Q: A tryptophan on one strand of a DUF1579 domain-containing protein from an Actinomycetes bacterium offers a broad ring for a binder to cover. How does this 82-residue minibinder sit against it?

Target: MSALYAEPFTAELDPARQFDFWLGDWDCSWSDGNGTEGSATNTVYLDLDGQVIVESFDARPASDYQGMSFSMYDQALARWRQTWVDSTGRYLDFAGGYANGVMDLRHLGELDGAPAEFRALWHSIEHDRLDWAWQRSLDGGETWATLWAMQYIRVL

Starting binder: SSLSASDRELLAEMKRRLIELAAERGVSEDFYAPALIFLDMRLRAMIDAANGDGSDFDMSDDEMEEFLEEFLEQFLDDYDSN

Backbone model:
Amino acid sequence: MSALYAEPFTAELDPARQFDFWLGDWDCSWSDGNGTEGSATNTVYLDLDGQVIVESFDARPASDYQGMSFSMYDQALARWRQTWVDSTGRYLDFAGGYANGVMDLRHLGELDGAPAEFRALWHSIEHDRLDWAWQRSLDGGETWATLWAMQYIRVL
Amino acid sequence: SSLSASDRELLAEMKRRLIELAAERGVSEDFYAPALIFLDMRLRAMIDAANGDGSDFDMSDDEMEEFLEEFLEQFLDDYDSN
Repeated sequence: MSALYAEPFTAELDPARQFDFWLGDWDCSWSDGNGTEGSATNTVYLDLDGQVIVESFDARPASDYQGMSFSMYDQALARWRQTWVDSTGRYLDFAGGYANGVMDLRHLGELDGAPAEFRALWHSIEHDRLDWAWQRSLDGGETWATLWAMQYIRVL
Repeated sequence: SSLSASDRELLAEMKRRLIELAAERGVSEDFYAPALIFLDMRLRAMIDAANGDGSDFDMSDDEMEEFLEEFLEQFLDDYDSN
């Protein structure tokens, strides 16, 4: 297997290190599909004695949007947890896990009284780049529509 | 380019009205937050284009409503089509 997945090998040995690929400074970009491009910086670092990954996402000046998250591996439940807060006033809780080179964090909600699932995916992960997507499912995870997708490029 | 005070007021009003329209459609805040980001990006691009032509960007109430309904409809198309 190639060195492309060196971080995933370490992650398989210690679940608490499964998100280590995300640590660092990133330039993020996306398109709205209409010729308008967005950009952001994302600063991701360890805090609280290495127990929490902190994210500071800043999409200014391309848009008036900022957000922060705190992620941790919950040993008792054997899964990842994240809380996201942002400048639009959202407070979201996620739970999920890492498998086959993908981090998949989910938030369960509703639409018109029916279940709706949302997920953040980190996929196509390499040391200096990854893809991220925000998706939703209306059929219990059978199919997913992408609402927002971005590319991360590591700042060297 | 920086936003004027009137541009910031317009952006804030448009976002507020998108939230109201989404709530009327039964769309949760978890779902429409990306729409707010894309709306902000689109409006800033339109403001920049108008300023590049030496004009001020402005929208009447009717133009705002039509724009927001079309914007949300396109965004929700993936939401309802599955």

A: That ring is the target's Trp148, which meets Ile37 and Phe38 on the binder's second helix. The same helix reaches the target's Trp30, Trp134 and Phe118, while the third helix lies by Leu147 and Arg136. Every structure and effect on binding here is a prediction, presumably a reasonable guess, and none is measured.

Q: What happens with Ile37Arg and Phe75Tyr in the binder?

A: This mutant is expected to reduce affinity sharply. Ile37 lies against the target's Tyr65 and Trp148, and Phe75 against Leu147. No reliable placement emerges for the mutant. Burying a charge among aromatic rings is plausibly costly, though Tyr75 may contribute.

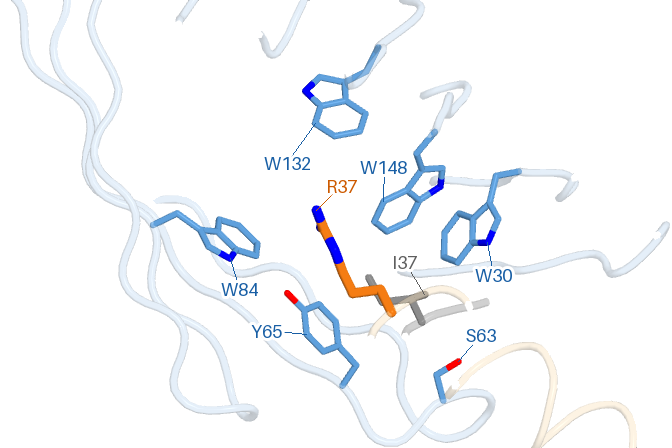
Ile37Arg near the target's Trp30, Tyr65 and Trp148, with the old side chain gray, the new one orange and target residues blue. The close-ups each come from a single predicted structure, whose polar contacts are dashed; the discussion ignores those that don't recur across predictions.

Q: And Gly26Ser with Ala33Leu?

A: The pair is predicted to be tolerated, without benefit, and is not kept. Ser26 forms a backbone hydrogen bond with the target's Asp112, which glycine only grazes. Leu33 retains alanine's contact with Arg90 and also reaches Tyr65, so there seems to be spare room here.

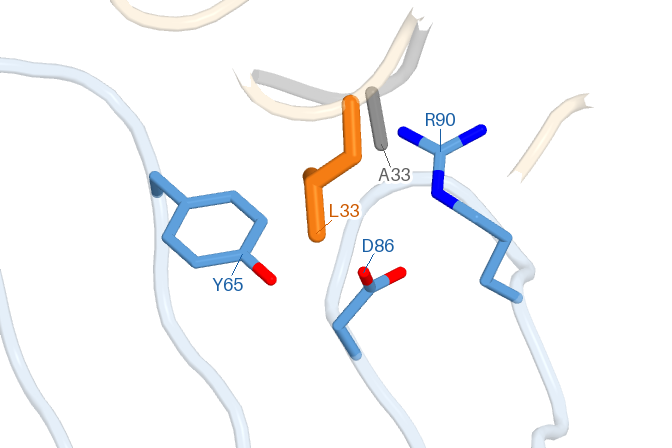
Ala33Leu beside the target's Tyr65, Asp86 and Arg90.

Q: What about Phe38Met and Asp40Gln?

A: They are predicted to be damaging, leaving the binding arrangement uncertain. Phe38 rests against the target's Trp30, Asp32 and Trp148, while Asp40 hydrogen-bonds to the backbone of Asp64. Losing either a flat ring or a short polar anchor could be responsible.

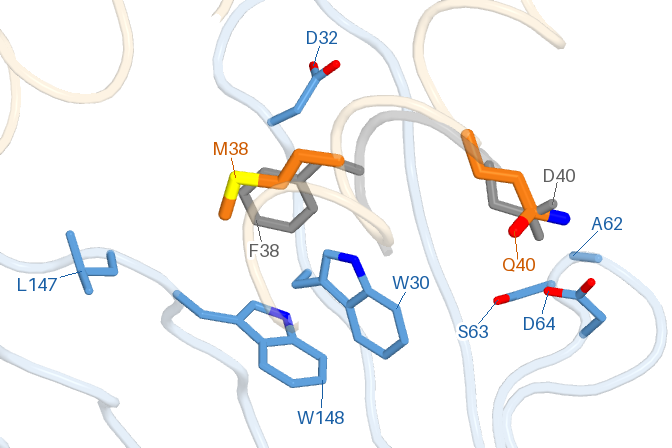
Phe38Met and Asp40Gln with the target's Trp30, Ser63, Asp64 and Trp148.

Q: How does Phe31Tyr fare alone?

A: Affinity is expected to stay about level, so the starting design stands. Phenylalanine touches the target's Phe118, Arg136 and Leu147, whereas tyrosine touches Leu111 and Phe118. The ring appears to trade one set of neighbors for another.

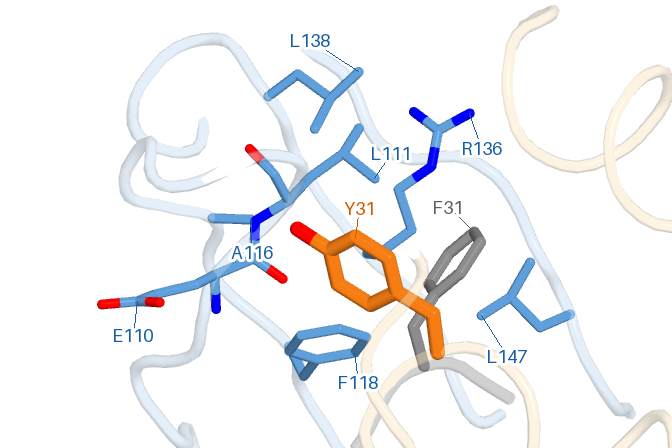
Phe31Tyr among the target's Leu111, Phe118, Arg136 and Leu147.

Q: Suppose the binder takes Lys15Asp and Ala33Met.

A: The mutant is predicted to be tolerated but no better, and is set aside. Met33 leaves the target's Arg90 for Tyr65, Trp84, Trp134 and Trp148. However, Asp15 brings negative charge close to the target's Asp64, the binder shifts, and its Arg42 loses a salt bridge with Asp32. Gains and losses may cancel.

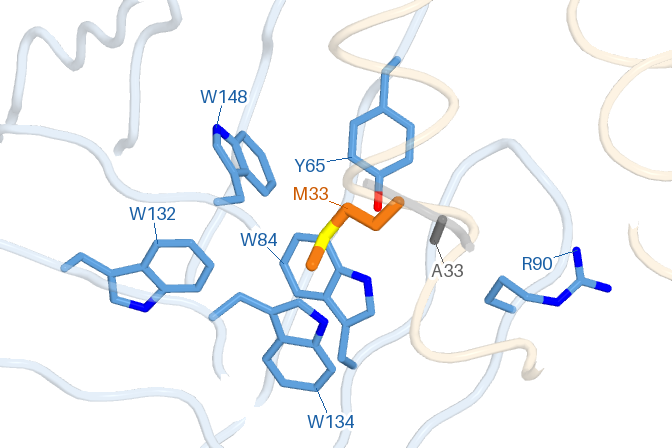
Ala33Met with the target's Tyr65, Trp84, Trp134 and Trp148.

Q: What do Ala22Met and Arg44Phe do?

A: Together they are expected to enhance affinity, making this the best design so far. Residue 22 has no lasting contact with the target in either form. Arg44 merely skims the target's loop from Pro61 to Asp64, whereas Phe44 settles against Ala62, a small nonpolar surface suited to a ring. The binder's Gly26 and Ser28 also gain backbone hydrogen bonds with Gly113 and Glu110, although Arg42 loses its salt bridge. Neither substitution can take sole credit.

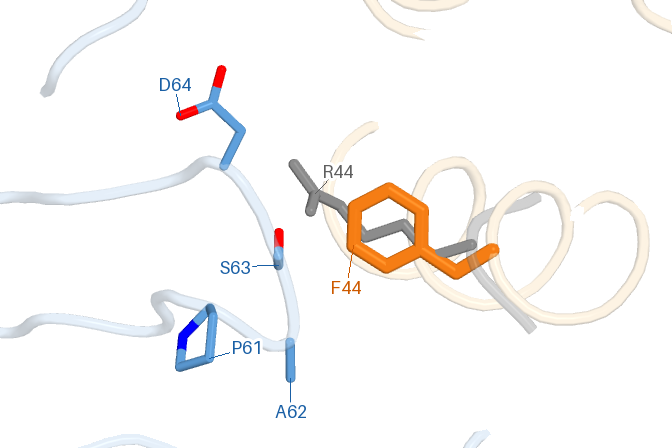
Arg44Phe by the target's Pro61, Ala62, Ser63 and Asp64.

Q: On that design, what about Gly26His and Glu29Trp?

A: Affinity is expected to fall, and the complex cannot be modelled with confidence. Gly26 makes backbone hydrogen bonds with the target's Asp112 and Gly113, and Glu29 forms a salt bridge with Arg90. Tryptophan cannot supply that charge, and histidine may crowd the loop.

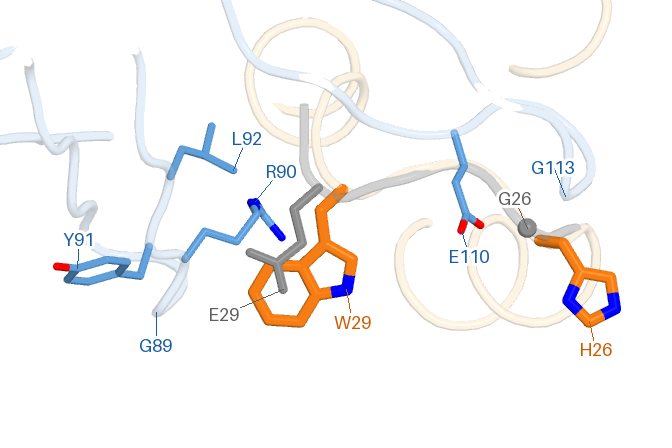
Glu29Trp and Gly26His near the target's Arg90, Leu92, Glu110 and Gly113.

Q: And Arg25His with Phe38Leu?

A: This combination is predicted to be severely damaging, with no dependable fit to the target. It gives up Arg25's salt bridge with the target's Asp112 and the ring that meets Trp30 and Trp148. Both mutants replacing Phe38 lose ground, suggesting an aromatic preference, but each carries another substitution.

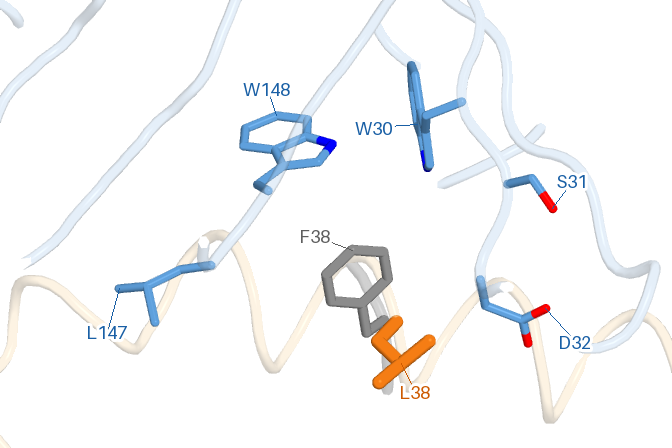
Phe38Leu beside the target's Trp30, Asp32 and Trp148.

Q: What comes of Ile37Val and Tyr79Val?

A: The pair is predicted to be advantageous and is carried forward. Val37 keeps isoleucine's neighbors on the target, Trp30, Ser63, Tyr65 and Trp148. Val79 stays against Leu147 but lets go of Thr146, while the binder's Pro34 now reaches Leu147 too. Smaller side chains may let the helices settle differently, though some backbone hydrogen bonds are lost and the contacts do not clearly explain the gain.

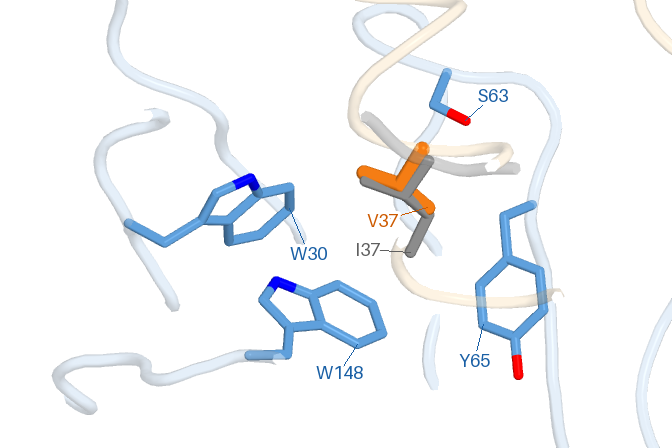
Ile37Val among the target's Trp30, Ser63, Tyr65 and Trp148.

Q: How about Asp30Tyr with Val79His?

A: A large reduction in affinity is expected, and no trustworthy arrangement is found. The binder's Asp30 fits against the target's Phe118 and Trp134, hydrogen-bonding to the latter through its backbone, and Val79 touches Leu147. Tyrosine may be too bulky for its niche, or histidine a poor partner for leucine.

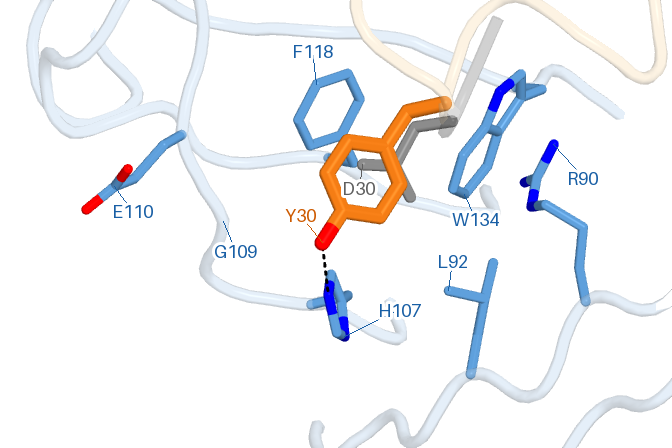
Asp30Tyr near the target's His107, Phe118 and Trp134.

Q: What does Tyr32Ile do?

A: It is expected to enhance affinity, and it joins the best design so far. Tyrosine touches the target's Arg90, while isoleucine touches both Arg90 and Thr88. Its branched side chain probably suits threonine's methyl group and arginine's hydrocarbon stem. The binder's Glu29 also swaps a backbone hydrogen bond to Arg90 for a salt bridge. Here the gain belongs to a single substitution.

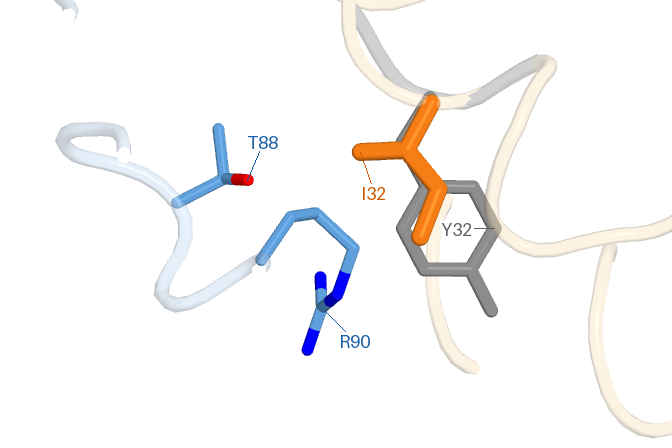
Tyr32Ile beside the target's Thr88 and Arg90.

Q: And Glu29Gln with Phe44Ile?

A: These are predicted to be damaging. Gln29 still lies against the target's Arg90 but, being neutral, loses the salt bridge. Ile44 only brushes Pro61 and Ala62, where phenylalanine rests on Ala62. Either loss could account for the decline.

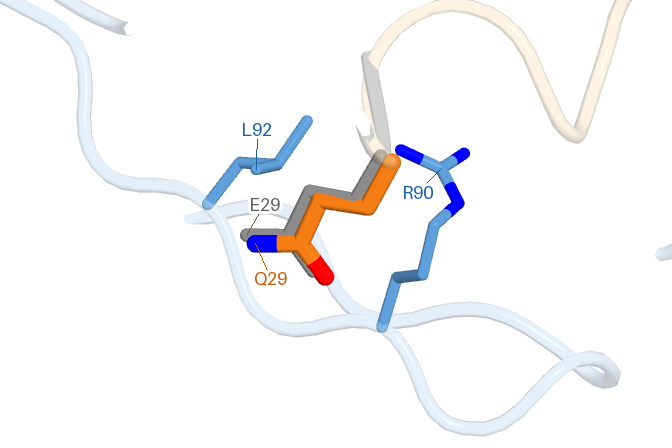
Glu29Gln with the target's Arg90 and Leu92.

Q: What if Phe31Tyr comes with Asn82Gln?

A: This mutant is predicted to be advantageous and becomes the best design so far. Tyr31 keeps the ring's contacts with the target's Leu111, Phe118 and Leu147, and now hydrogen-bonds to Arg136. Asn82 hardly reaches the target, but the longer Gln82 lies along Ala145 and Thr146 and hydrogen-bonds to the latter's backbone. Phe31Tyr alone is neutral in the starting design, so the gain may reflect Gln82, the changed surroundings or both.

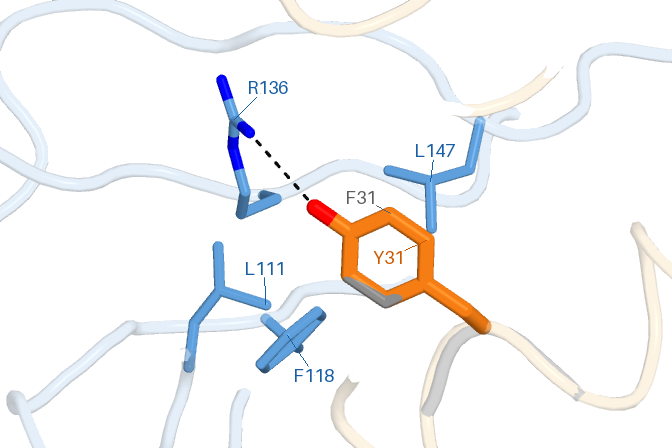
Phe31Tyr with the target's Leu111, Phe118, Arg136 and Leu147.

Q: How does Arg25Gln fare?

A: It is predicted to be tolerated, with no gain, and is not adopted. Both residues only graze the target's Asp112. The earlier salt bridge is already absent in this design, so removing the charge probably costs little.

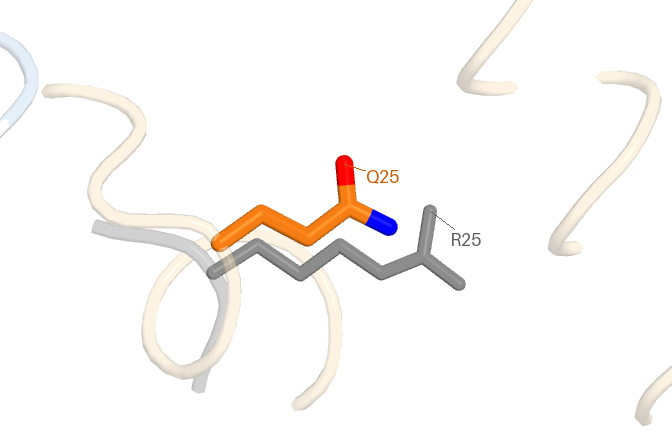
Arg25Gln, with no target residue close enough to be drawn.

Q: What about Asp40His and Gln82Met?

A: They are expected to reduce affinity. Asp40 hydrogen-bonds to the target's Ser63 and the backbone of Asp64, while His40 touches that loop but bonds to the backbone of Ala62 instead. Met82 still touches Thr146 but loses the hydrogen bond, and the binder's Ile32 comes away from Thr88. Well-matched polar groups seem to matter at one or both positions.

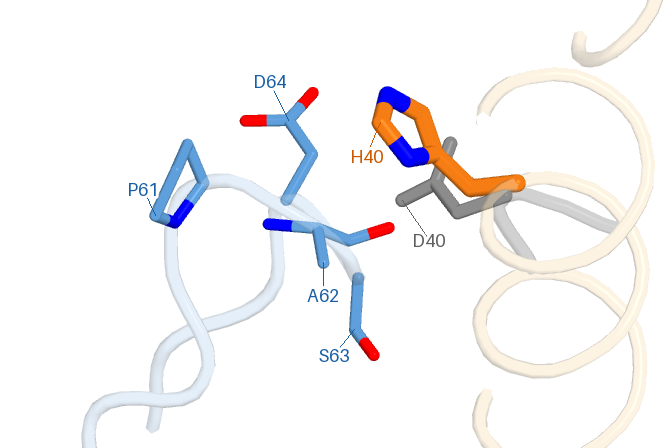
Asp40His by the target's Ala62, Ser63 and Asp64.

Q: And Asn51Lys?

A: No real change in affinity is expected, so it is left out. This position on the binder's second helix makes no persistent target contact with either side chain.

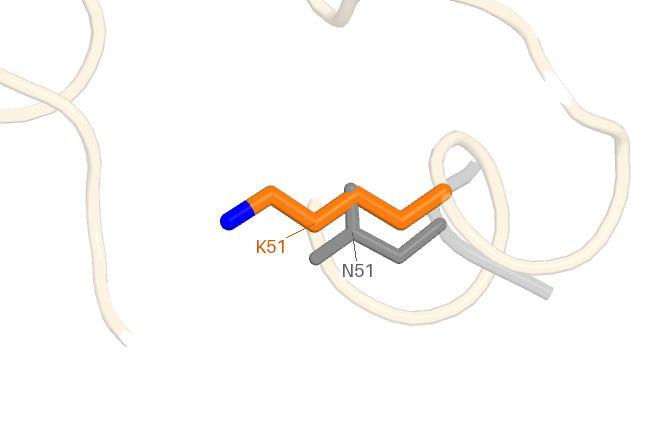
Asn51Lys, with no target residue within drawing range.

Q: What follows from Asp56Thr and Leu68Ala?

A: Both together are predicted to be tolerated, and the best design so far stands. These binder positions, in a loop and the third helix, stay clear of the target before and after.

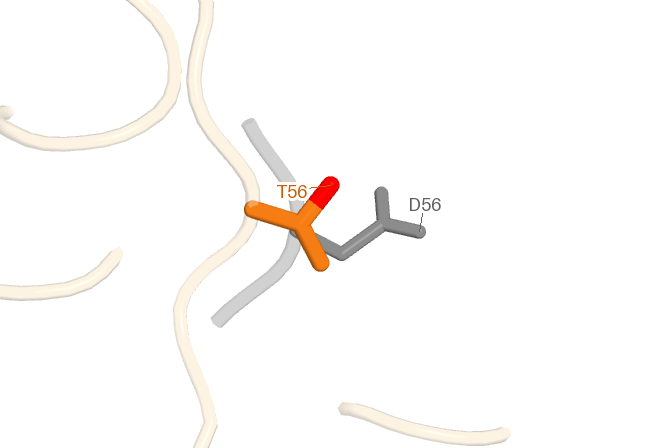
Asp56Thr, with no target residue nearby to show.

Q: And Ala50Lys with Glu73Lys?

A: Predicted affinity is essentially unchanged, and neither is kept. Like the residues they replace, the binder's new lysines find no regular partner on the target, so the added positive charge apparently goes unused.

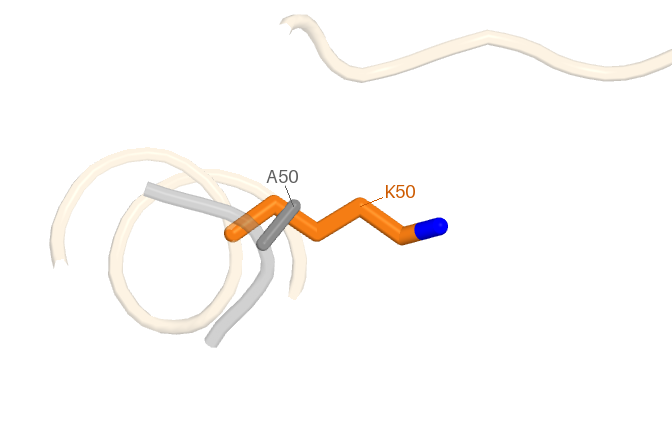
Ala50Lys, with no target residue near enough to appear.

Q: Which design is best overall?

A: The one combining Ala22Met, Phe31Tyr, Tyr32Ile, Ile37Val, Arg44Phe, Tyr79Val and Asn82Gln. It is predicted to bind far better than the starting design, with a confidently modelled interface.

Final binder: SSLSASDRELLAEMKRRLIELMAERGVSEDYIAPALVFLDMRLFAMIDAANGDGSDFDMSDDEMEEFLEEFLEQFLDDVDSQ

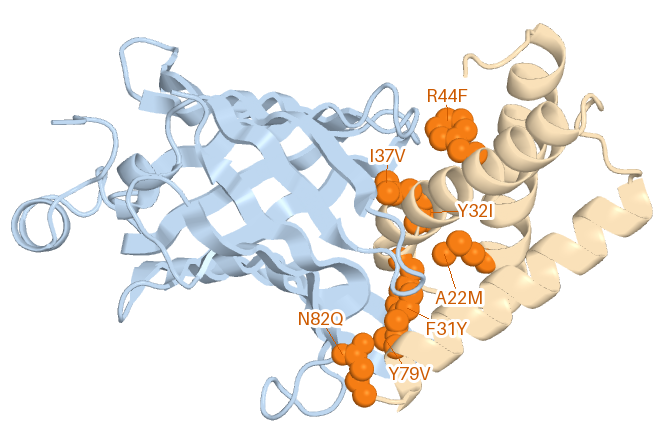
The whole final complex, with the target pale blue, the binder pale orange and side chains that differ from the start as orange spheres.

Q: What does this target want from a binder?

A: The predictions favor a nonpolar helical face over the target's aromatic residues. On the binder, that means Pro34 by Trp134 and Trp148, a compact branched residue at 37, and phenylalanine at 38 and methionine at 41 by Trp30. Around them, they favor a ring at 31 against Phe118, isoleucine at 32 by Thr88 and Arg90, phenylalanine at 44 by Ala62, and valine at 79 by Leu147.

At the rim, they favor matched polar groups on the binder: Glu29 for the target's Arg90, Asp30 for His107, Asp40 for Ser63 and the Asp64 backbone, and Gln82 for the Thr146 backbone.

They argue against a charge at binder position 37, losing the ring at 38, bulk at 30, and replacing Glu29 or Asp40, although each warning rests on paired substitutions. Enlarging residue 33 brings no net predicted gain in the pairs tried, nor does altering the outlying positions 50, 51, 56, 68 and 73.